# A nanobody against an NTF2 family protein

The target is a nuclear transport factor 2 (NTF2) family protein from Actinomycetes, possibly a single domain of it. The site spans strand residues, nearby loops and an adjoining helical surface, mixing charged and polar groups with small nonpolar patches.

Target sequence: MTAASSPDHAAVLAVIHGMYANYMTGNRVGIDEVLADGFTMYDSAHTPLITGFDELNDVRAGRPSADGPPSEVLTEYDVHVSVDDDLAIAAYMLRVDFPDRPGAAPEICRVTAVMRRVDASWRIIHLHEDVLPAEVLAS

Starting nanobody: EVQLVESGGGLVQTGDSLRLSCAASGSISNLVYMAWFRQAPGKQRELVARVNSFGFTDYADFAKVRFTISRDTAKQTVYLQMSSLRPEDTAVYYCAVALGPDTYWGQGTQVTVSS

Computed backbone of the complex, before any changes:
Amino acid sequence: MTAASSPDHAAVLAVIHGMYANYMTGNRVGIDEVLADGFTMYDSAHTPLITGFDELNDVRAGRPSADGPPSEVLTEYDVHVSVDDDLAIAAYMLRVDFPDRPGAAPEICRVTAVMRRVDASWRIIHLHEDVLPAEVLAS
Amino acid sequence: EVQLVESGGGLVQTGDSLRLSCAASGSISNLVYMAWFRQAPGKQRELVARVNSFGFTDYADFAKVRFTISRDTAKQTVYLQMSSLRPEDTAVYYCAVALGPDTYWGQGTQVTVSS
Repeated sequence: MTAASSPDHAAVLAVIHGMYANYMTGNRVGIDEVLADGFTMYDSAHTPLITGFDELNDVRAGRPSADGPPSEVLTEYDVHVSVDDDLAIAAYMLRVDFPDRPGAAPEICRVTAVMRRVDASWRIIHLHEDVLPAEVLAS
Repeated sequence: EVQLVESGGGLVQTGDSLRLSCAASGSISNLVYMAWFRQAPGKQRELVARVNSFGFTDYADFAKVRFTISRDTAKQTVYLQMSSLRPEDTAVYYCAVALGPDTYWGQGTQVTVSS
């Protein structure tokens, strides 16, 4: 059962969508504006926990570069949001399409975002992304 | 399972408008997005615009000003309103519907923009 959307629910959804829209346009400033100081992250392609911007930027620097923004298309779906005062948890699926690789199947990730409201803005304090293996998708 | 019927393409002149339609038959539960892609001769297929299951829209840079994607949820139909068309917009336009890990494609509709 889904309760009617609240302003906080809508704001949390907008932050999540905005993060992926900013990723797709290469707008790192916009992504970083929704990450809280001291955030933590499990990235699907990086084994250790990432803590804070210095470590995130080290991971970013180690990635293969292409001129301009990445070509992946990222879409959140099946989003469930729980809000308790200034804390929110969003659990959702993330579909990643690779339009520049003909025949590539999309990747499907499970994502959990933990967020805190600071000065009327929601910020991510923890993000966990993992790609589902093909055998899990087939079941 | 899901069948897509595209319409609205054709031959037009620079500056004209066109509206593309794509109706999905069958169940579209677990919807991720409805989208328009295009492919010009000798080029790779590229995203034009998409609308996700929450109504958020995203556009390629070339489309941001001139094109509008919209969705009629009751009719399971996605539209692309194209205005100020240019010869560079000449391409086959494809409707796509993403359901979880699966993608369904229309057959494509030709848009040709003459000088």

Numbering runs sequentially along each chain and follows no antibody scheme. Every structure and binding outcome described here is a computational prediction, not a measurement.

In the starting design, which is the first baseline, CDR1 places V32 against target T75, Y77 and R95, while Y33 hydrogen-bonds to target D97. CDR2 bridges strand and helix, with R50 at target L74 and T75 and F56 at target A14 and H17. CDR3 gathers around target R95.

## 1. D58Q

The CDR2 swap D58Q leaves the modelled interaction about as strong as before. The aspartate hydrogen-bonds to target H17, whereas the longer, neutral glutamine only grazes target V73. Binder Y33 also loses its bond to target D97, and binder R50 its packing against target M24 and T75. The contacts do not explain why these losses cost so little. The baseline stays.

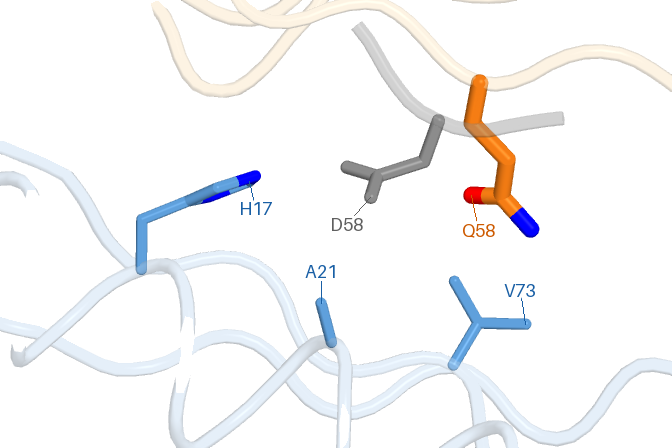
D58Q, with the old side chain in gray, the new one in orange and target H17, A21 and V73 in blue. Here and below, any dashes link polar atoms that lie close in one sampled model; only those that persist from model to model count as bonds in the text.

## 2. N52R

With N52R in CDR2, the nanobody is expected to be a much weaker binder. The asparagine hydrogen-bonds to target E76. Arginine might seem a natural partner for that carboxylate, yet the mutant cannot be placed reliably on the target. The long side chain probably lacks room here, and the swap is dropped.

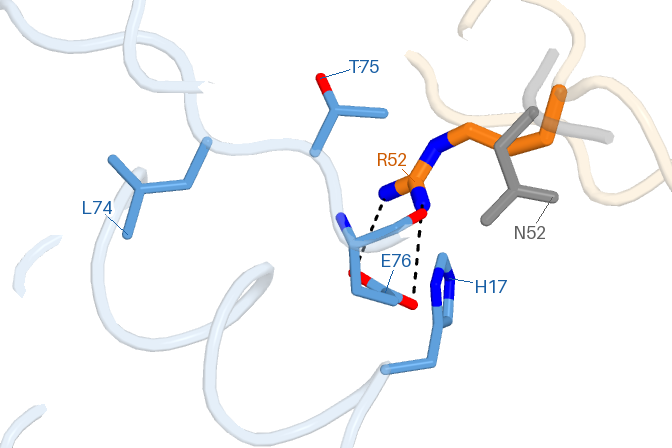
N52R beside target H17, L74, T75 and E76.

## 3. F56Y

Adding a hydroxyl to CDR2 through F56Y makes little difference to predicted binding. Phenylalanine rests against target A14 and H17 on the helix, and tyrosine retains the H17 contact. An aromatic face against the histidine may be enough. The baseline keeps F56.

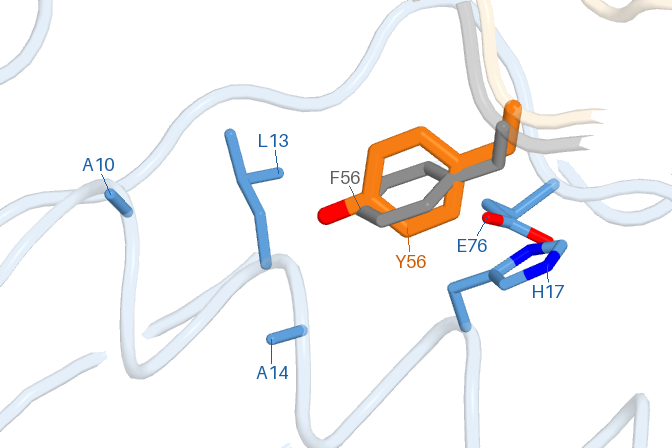
F56Y near target A10, L13, A14, H17 and E76.

## 4. D102G

The CDR3 mutant D102G is expected to bind about as well as the baseline and is not carried forward. Both residues hydrogen-bond to target R95 through the backbone. That likely explains why the acidic side chain is dispensable, even close to an arginine.

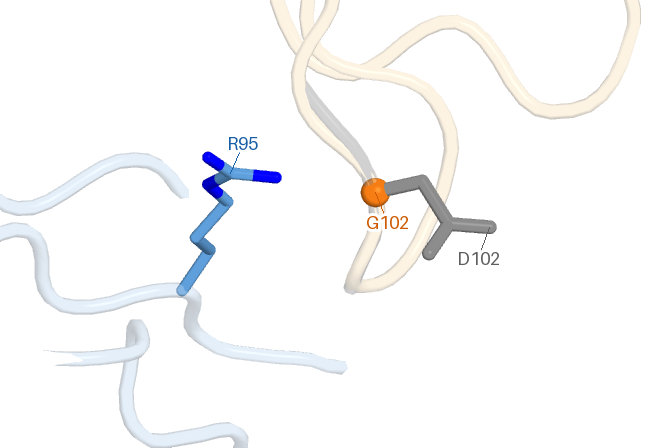
D102G and target R95.

## 5. F56W/P101R

F56W/P101R alters CDR2 and CDR3 together, and the modelled interaction holds steady. Tryptophan covers target A14 and H17 as phenylalanine does. Arginine preserves the proline's packing against target I108, reaches target L137 and adds a backbone hydrogen bond to target R95. Meanwhile, binder N52 loses its bond to target E76. Gains and losses may cancel, and neither swap is kept.

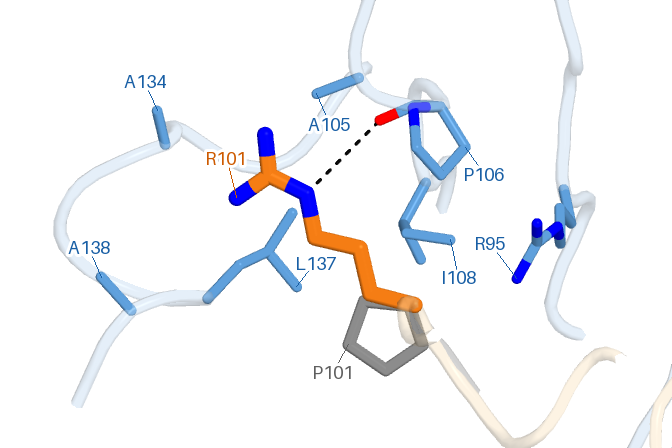
P101R among target residues including R95, P106, I108 and L137.

## 6. G100V

Predicted binding is essentially unchanged by G100V in CDR3. Glycine makes a backbone hydrogen bond to target R95, while valine instead lies against target Y77. Backbone bonding to R95 passes from binder positions 100 and 102 to L99 and P101, which suggests that the loop can hold this arginine in more than one way. Binder P101 leaves target I108, and framework F37 meets target V73. The baseline stands.

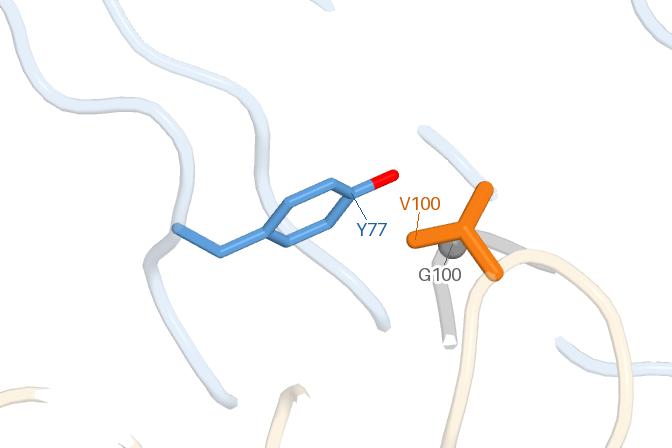
G100V next to target Y77.

## 7. V32I/A98G

The double mutant V32I/A98G is expected to be neither a stronger nor a weaker binder. In CDR1, isoleucine sits against target T75, Y77 and R95 just as valine does. In CDR3, removing the alanine methyl leaves only a faint contact with R95.

Elsewhere, binder Y33 gains packing with target R95 and binder F37 with target V73, while binder R50 and P101 release target M24 and I108, respectively. The effects of the two swaps cannot be separated, and the pair is set aside.

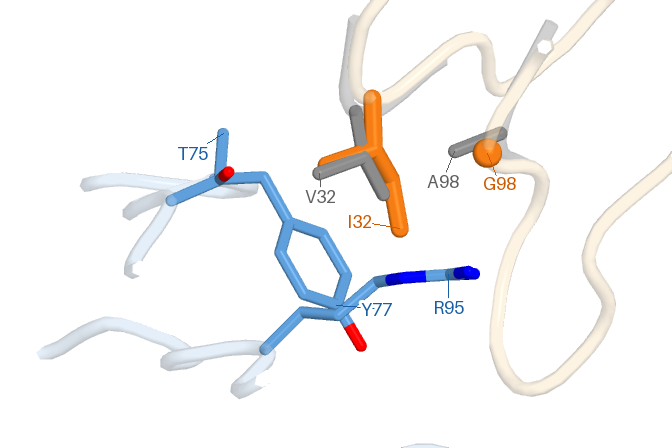
V32I/A98G with target T75, Y77 and R95.

## 8. V32D

The modelled interaction gets much weaker with V32D. Valine's contacts with target T75, Y77 and R95 give way to a complex with no dependable arrangement. Although R95 is positively charged, this patch probably acts as a nonpolar surface, built from a threonine methyl, an aromatic ring and the arginine's hydrocarbon stem. Burying a carboxylate there would be costly. V32 stays.

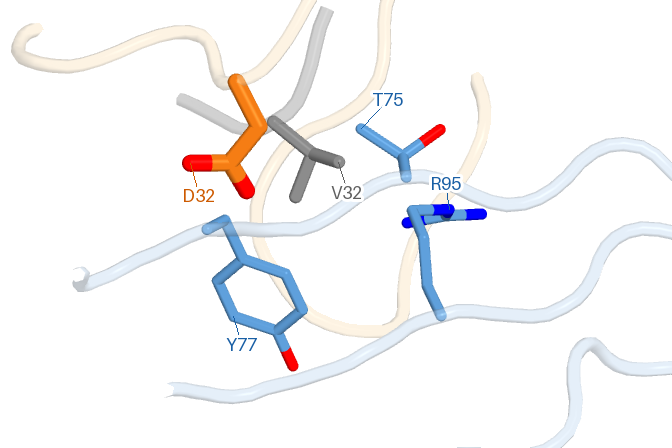
V32D beside target T75, Y77 and R95.

## 9. V32Q

V32Q puts a neutral amide at the same CDR1 position and is expected to give a far weaker binder. No clear binding geometry replaces the valine's packing, so negative charge alone seems not to be the difficulty. Glutamine is polar, longer and unbranched at the beta carbon, any of which could spoil the fit. The baseline is unchanged.

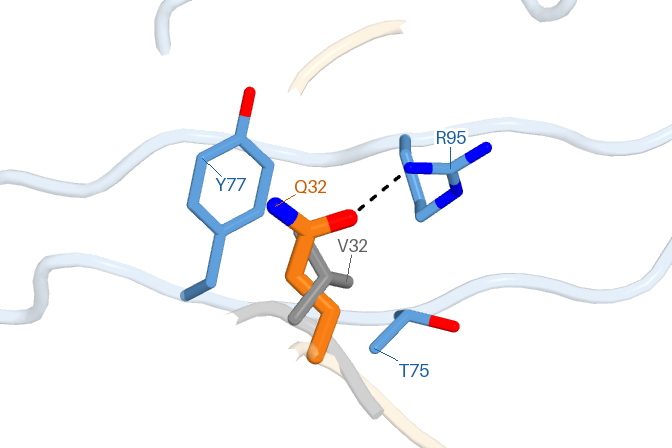
V32Q near target T75, Y77 and R95.

## 10. V32E/T103I

Combining CDR1 and CDR3 swaps in V32E/T103I weakens the modelled interaction sharply. In the baseline, V32 fills its patch and binder T103 hydrogen-bonds to target R95; the mutant has no trustworthy placement. Glutamate is a plausible cause, given the other polar residues tried at 32, but isoleucine also removes the threonine hydroxyl and may contribute. Both swaps are discarded.

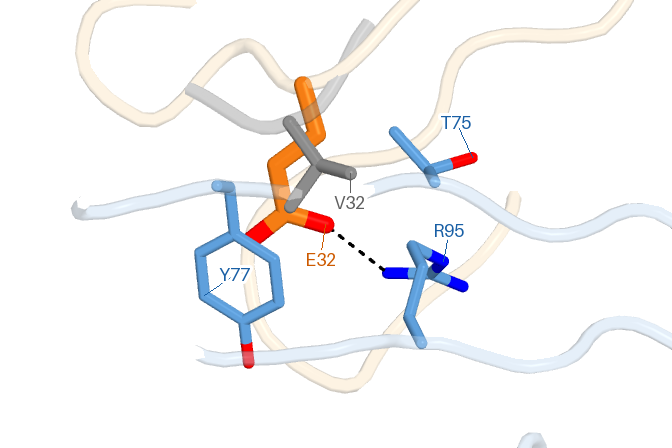
V32E with target T75, Y77 and R95.

## 11. N30H

The CDR1 mutant N30H is expected to be a stronger binder. Asparagine has no consistent contact with the target, whereas histidine both packs against target D78 and hydrogen-bonds to it. An imidazole offers a flat surface and a donor suited to a carboxylate, so the gain plausibly comes from extending the interface. It occurs even though binder R50 loses its packing with target T75 and binder D58 its bond to target H17. This mutant becomes the baseline.

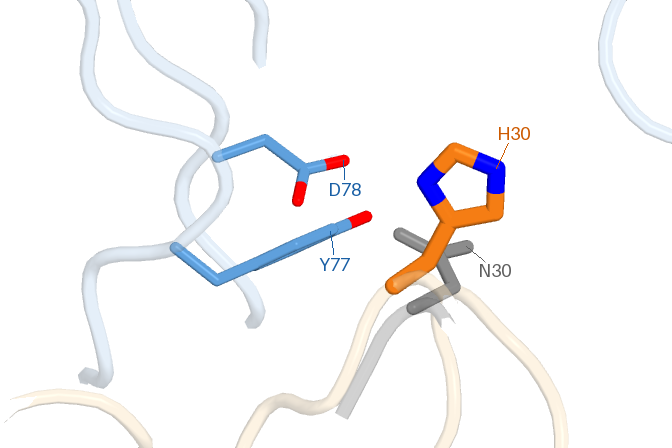
N30H beside target Y77 and D78.

## 12. V32I/N52T

When V32I/N52T is added to N30H, the modelled interaction gets stronger. Isoleucine keeps the contacts with target T75, Y77 and R95, offering a little more nonpolar surface on the same branched shape. In this baseline, binder N52 only brushes target H17, T75 and E76, and threonine is similarly light on H17 and T75.

The new contacts arise in the framework: F37 meets target P99, Q44 meets target D100 and L47 meets target V73. Binder H30, however, loses its hydrogen bond to target D78. A small shift in how the nanobody sits could account for this, but neither swap can be credited alone. Both join the baseline.

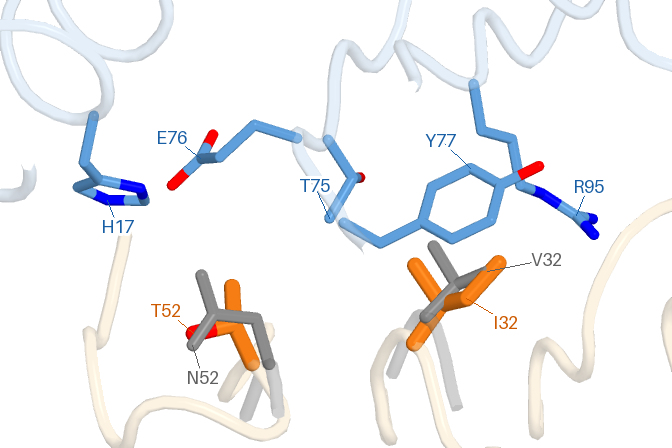
V32I/N52T with target H17, T75, E76, Y77 and R95.

## 13. I32M/D58T

A much weaker binder is expected from I32M/D58T. In the current baseline, I32 lies against target T75, Y77 and R95, while D58 again hydrogen-bonds to target H17 and also touches target M24. The mutant yields no reliable complex. Methionine is nonpolar but long and flexible, and threonine lacks the aspartate's charge. Either could be responsible, and neither is retained.

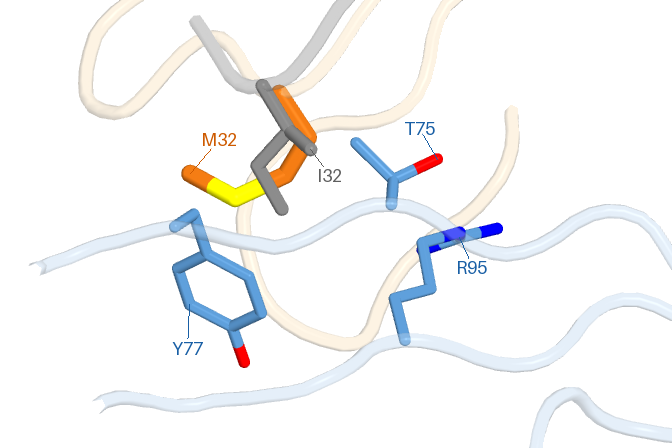
I32M near target T75, Y77 and R95.

## 14. R50Y

R50Y in CDR2 makes the modelled interaction far weaker. Arginine hydrogen-bonds to the backbone of target L74, and it both bonds to and lies against target T75. With tyrosine, the nanobody's position becomes uncertain. A rigid phenol probably cannot reproduce the reach and donor geometry that arginine presents to this strand. The baseline keeps R50.

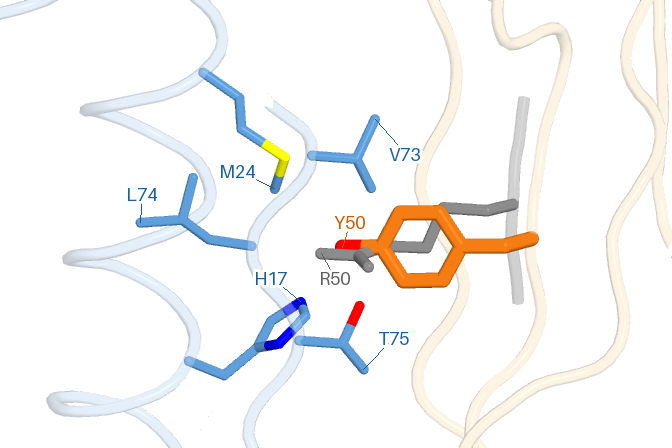
R50Y among target H17, M24, V73, L74 and T75.

## 15. Y33K/F54M

The mutant Y33K/F54M is expected to bind much more weakly. In CDR1, Y33 packs against target T75 and D97 and hydrogen-bonds to D97. In CDR2, F54 covers the nonpolar target residues L13 and V79. Without these rings, no convincing bound arrangement emerges, even though lysine could in principle pair with D97. Lost aromatic packing is a reasonable explanation, but each swap's share is unknown. The baseline stays.

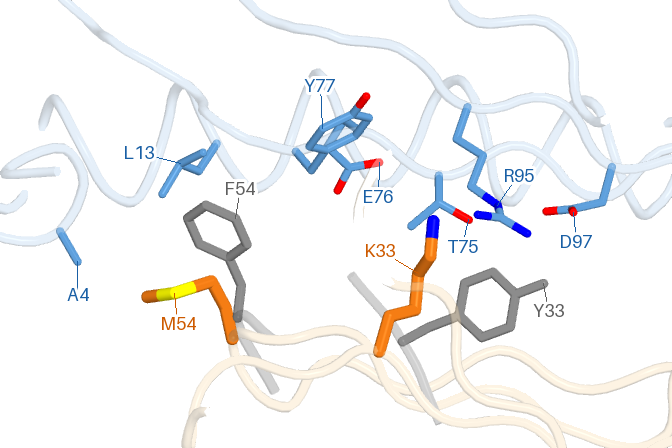
Y33K/F54M laid onto the baseline's pose, with target residues including L13, T75, R95 and D97.

## 16. D58S

With D58S in CDR2, the modelled interaction gets much weaker, and the swap is not kept. Aspartate bonds to target H17 and packs against target M24, while the shorter serine scarcely reaches either. Yet the H17 bond disappears without a net penalty in both D58Q and N30H. Position 58 may matter more in the present baseline, or serine may be too small where glutamine suffices. The contacts do not settle which.

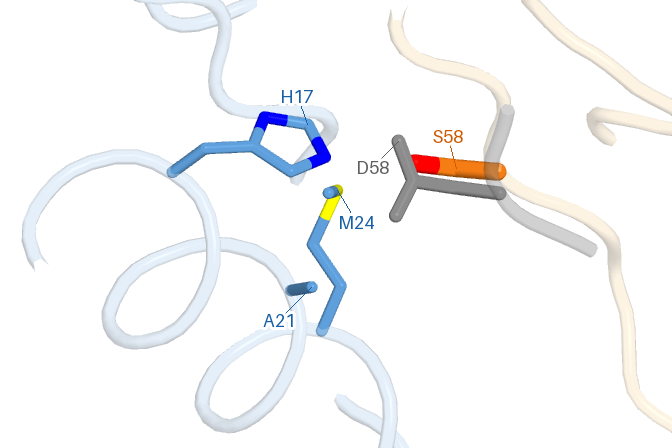
D58S beside target H17, A21 and M24.

## The best design and what the target favors

The best design carries N30H/V32I/N52T. It is expected to be a much stronger binder than the starting nanobody, although its interface is predicted with only moderate confidence.

Final nanobody: EVQLVESGGGLVQTGDSLRLSCAASGSISHLIYMAWFRQAPGKQRELVARVTSFGFTDYADFAKVRFTISRDTAKQTVYLQMSSLRPEDTAVYYCAVALGPDTYWGQGTQVTVSS

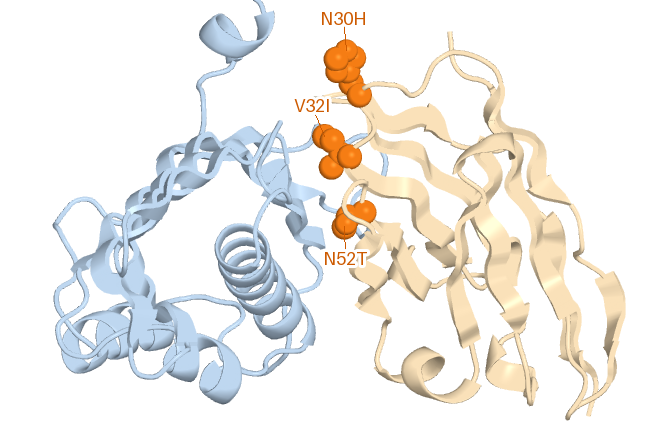
The whole final complex, with the target in pale blue, the binder in pale orange and the side chains of N30H/V32I/N52T as orange spheres.

The predictions favor a compact, branched, nonpolar residue at binder position 32, valine or isoleucine, against target T75, Y77 and R95. They also favor arginine at 50 to hydrogen-bond with target L74 and T75, and aspartate at 58 facing target H17 and M24 in the final design. Binder Y33 and F54 appear worth preserving, though they are tested only together, while position 56 accepts other aromatic rings.

CDR3 holds target R95 largely through its backbone and tolerates the swaps tried at 98 and 100 to 102. Framework F37, Q44 and L47 extend the interface over target V73, P99 and D100. Histidine at binder position 30 is favored, as is threonine at 52 when paired with I32, although neither makes a firm contact in the final model.

The predictions argue against acidic or amide side chains at 32, arginine at 52, tyrosine at 50 and serine at 58, and against the pairs I32M/D58T and Y33K/F54M. On this surface, a nearby opposite charge appears to be a poor guide unless the new side chain also fits.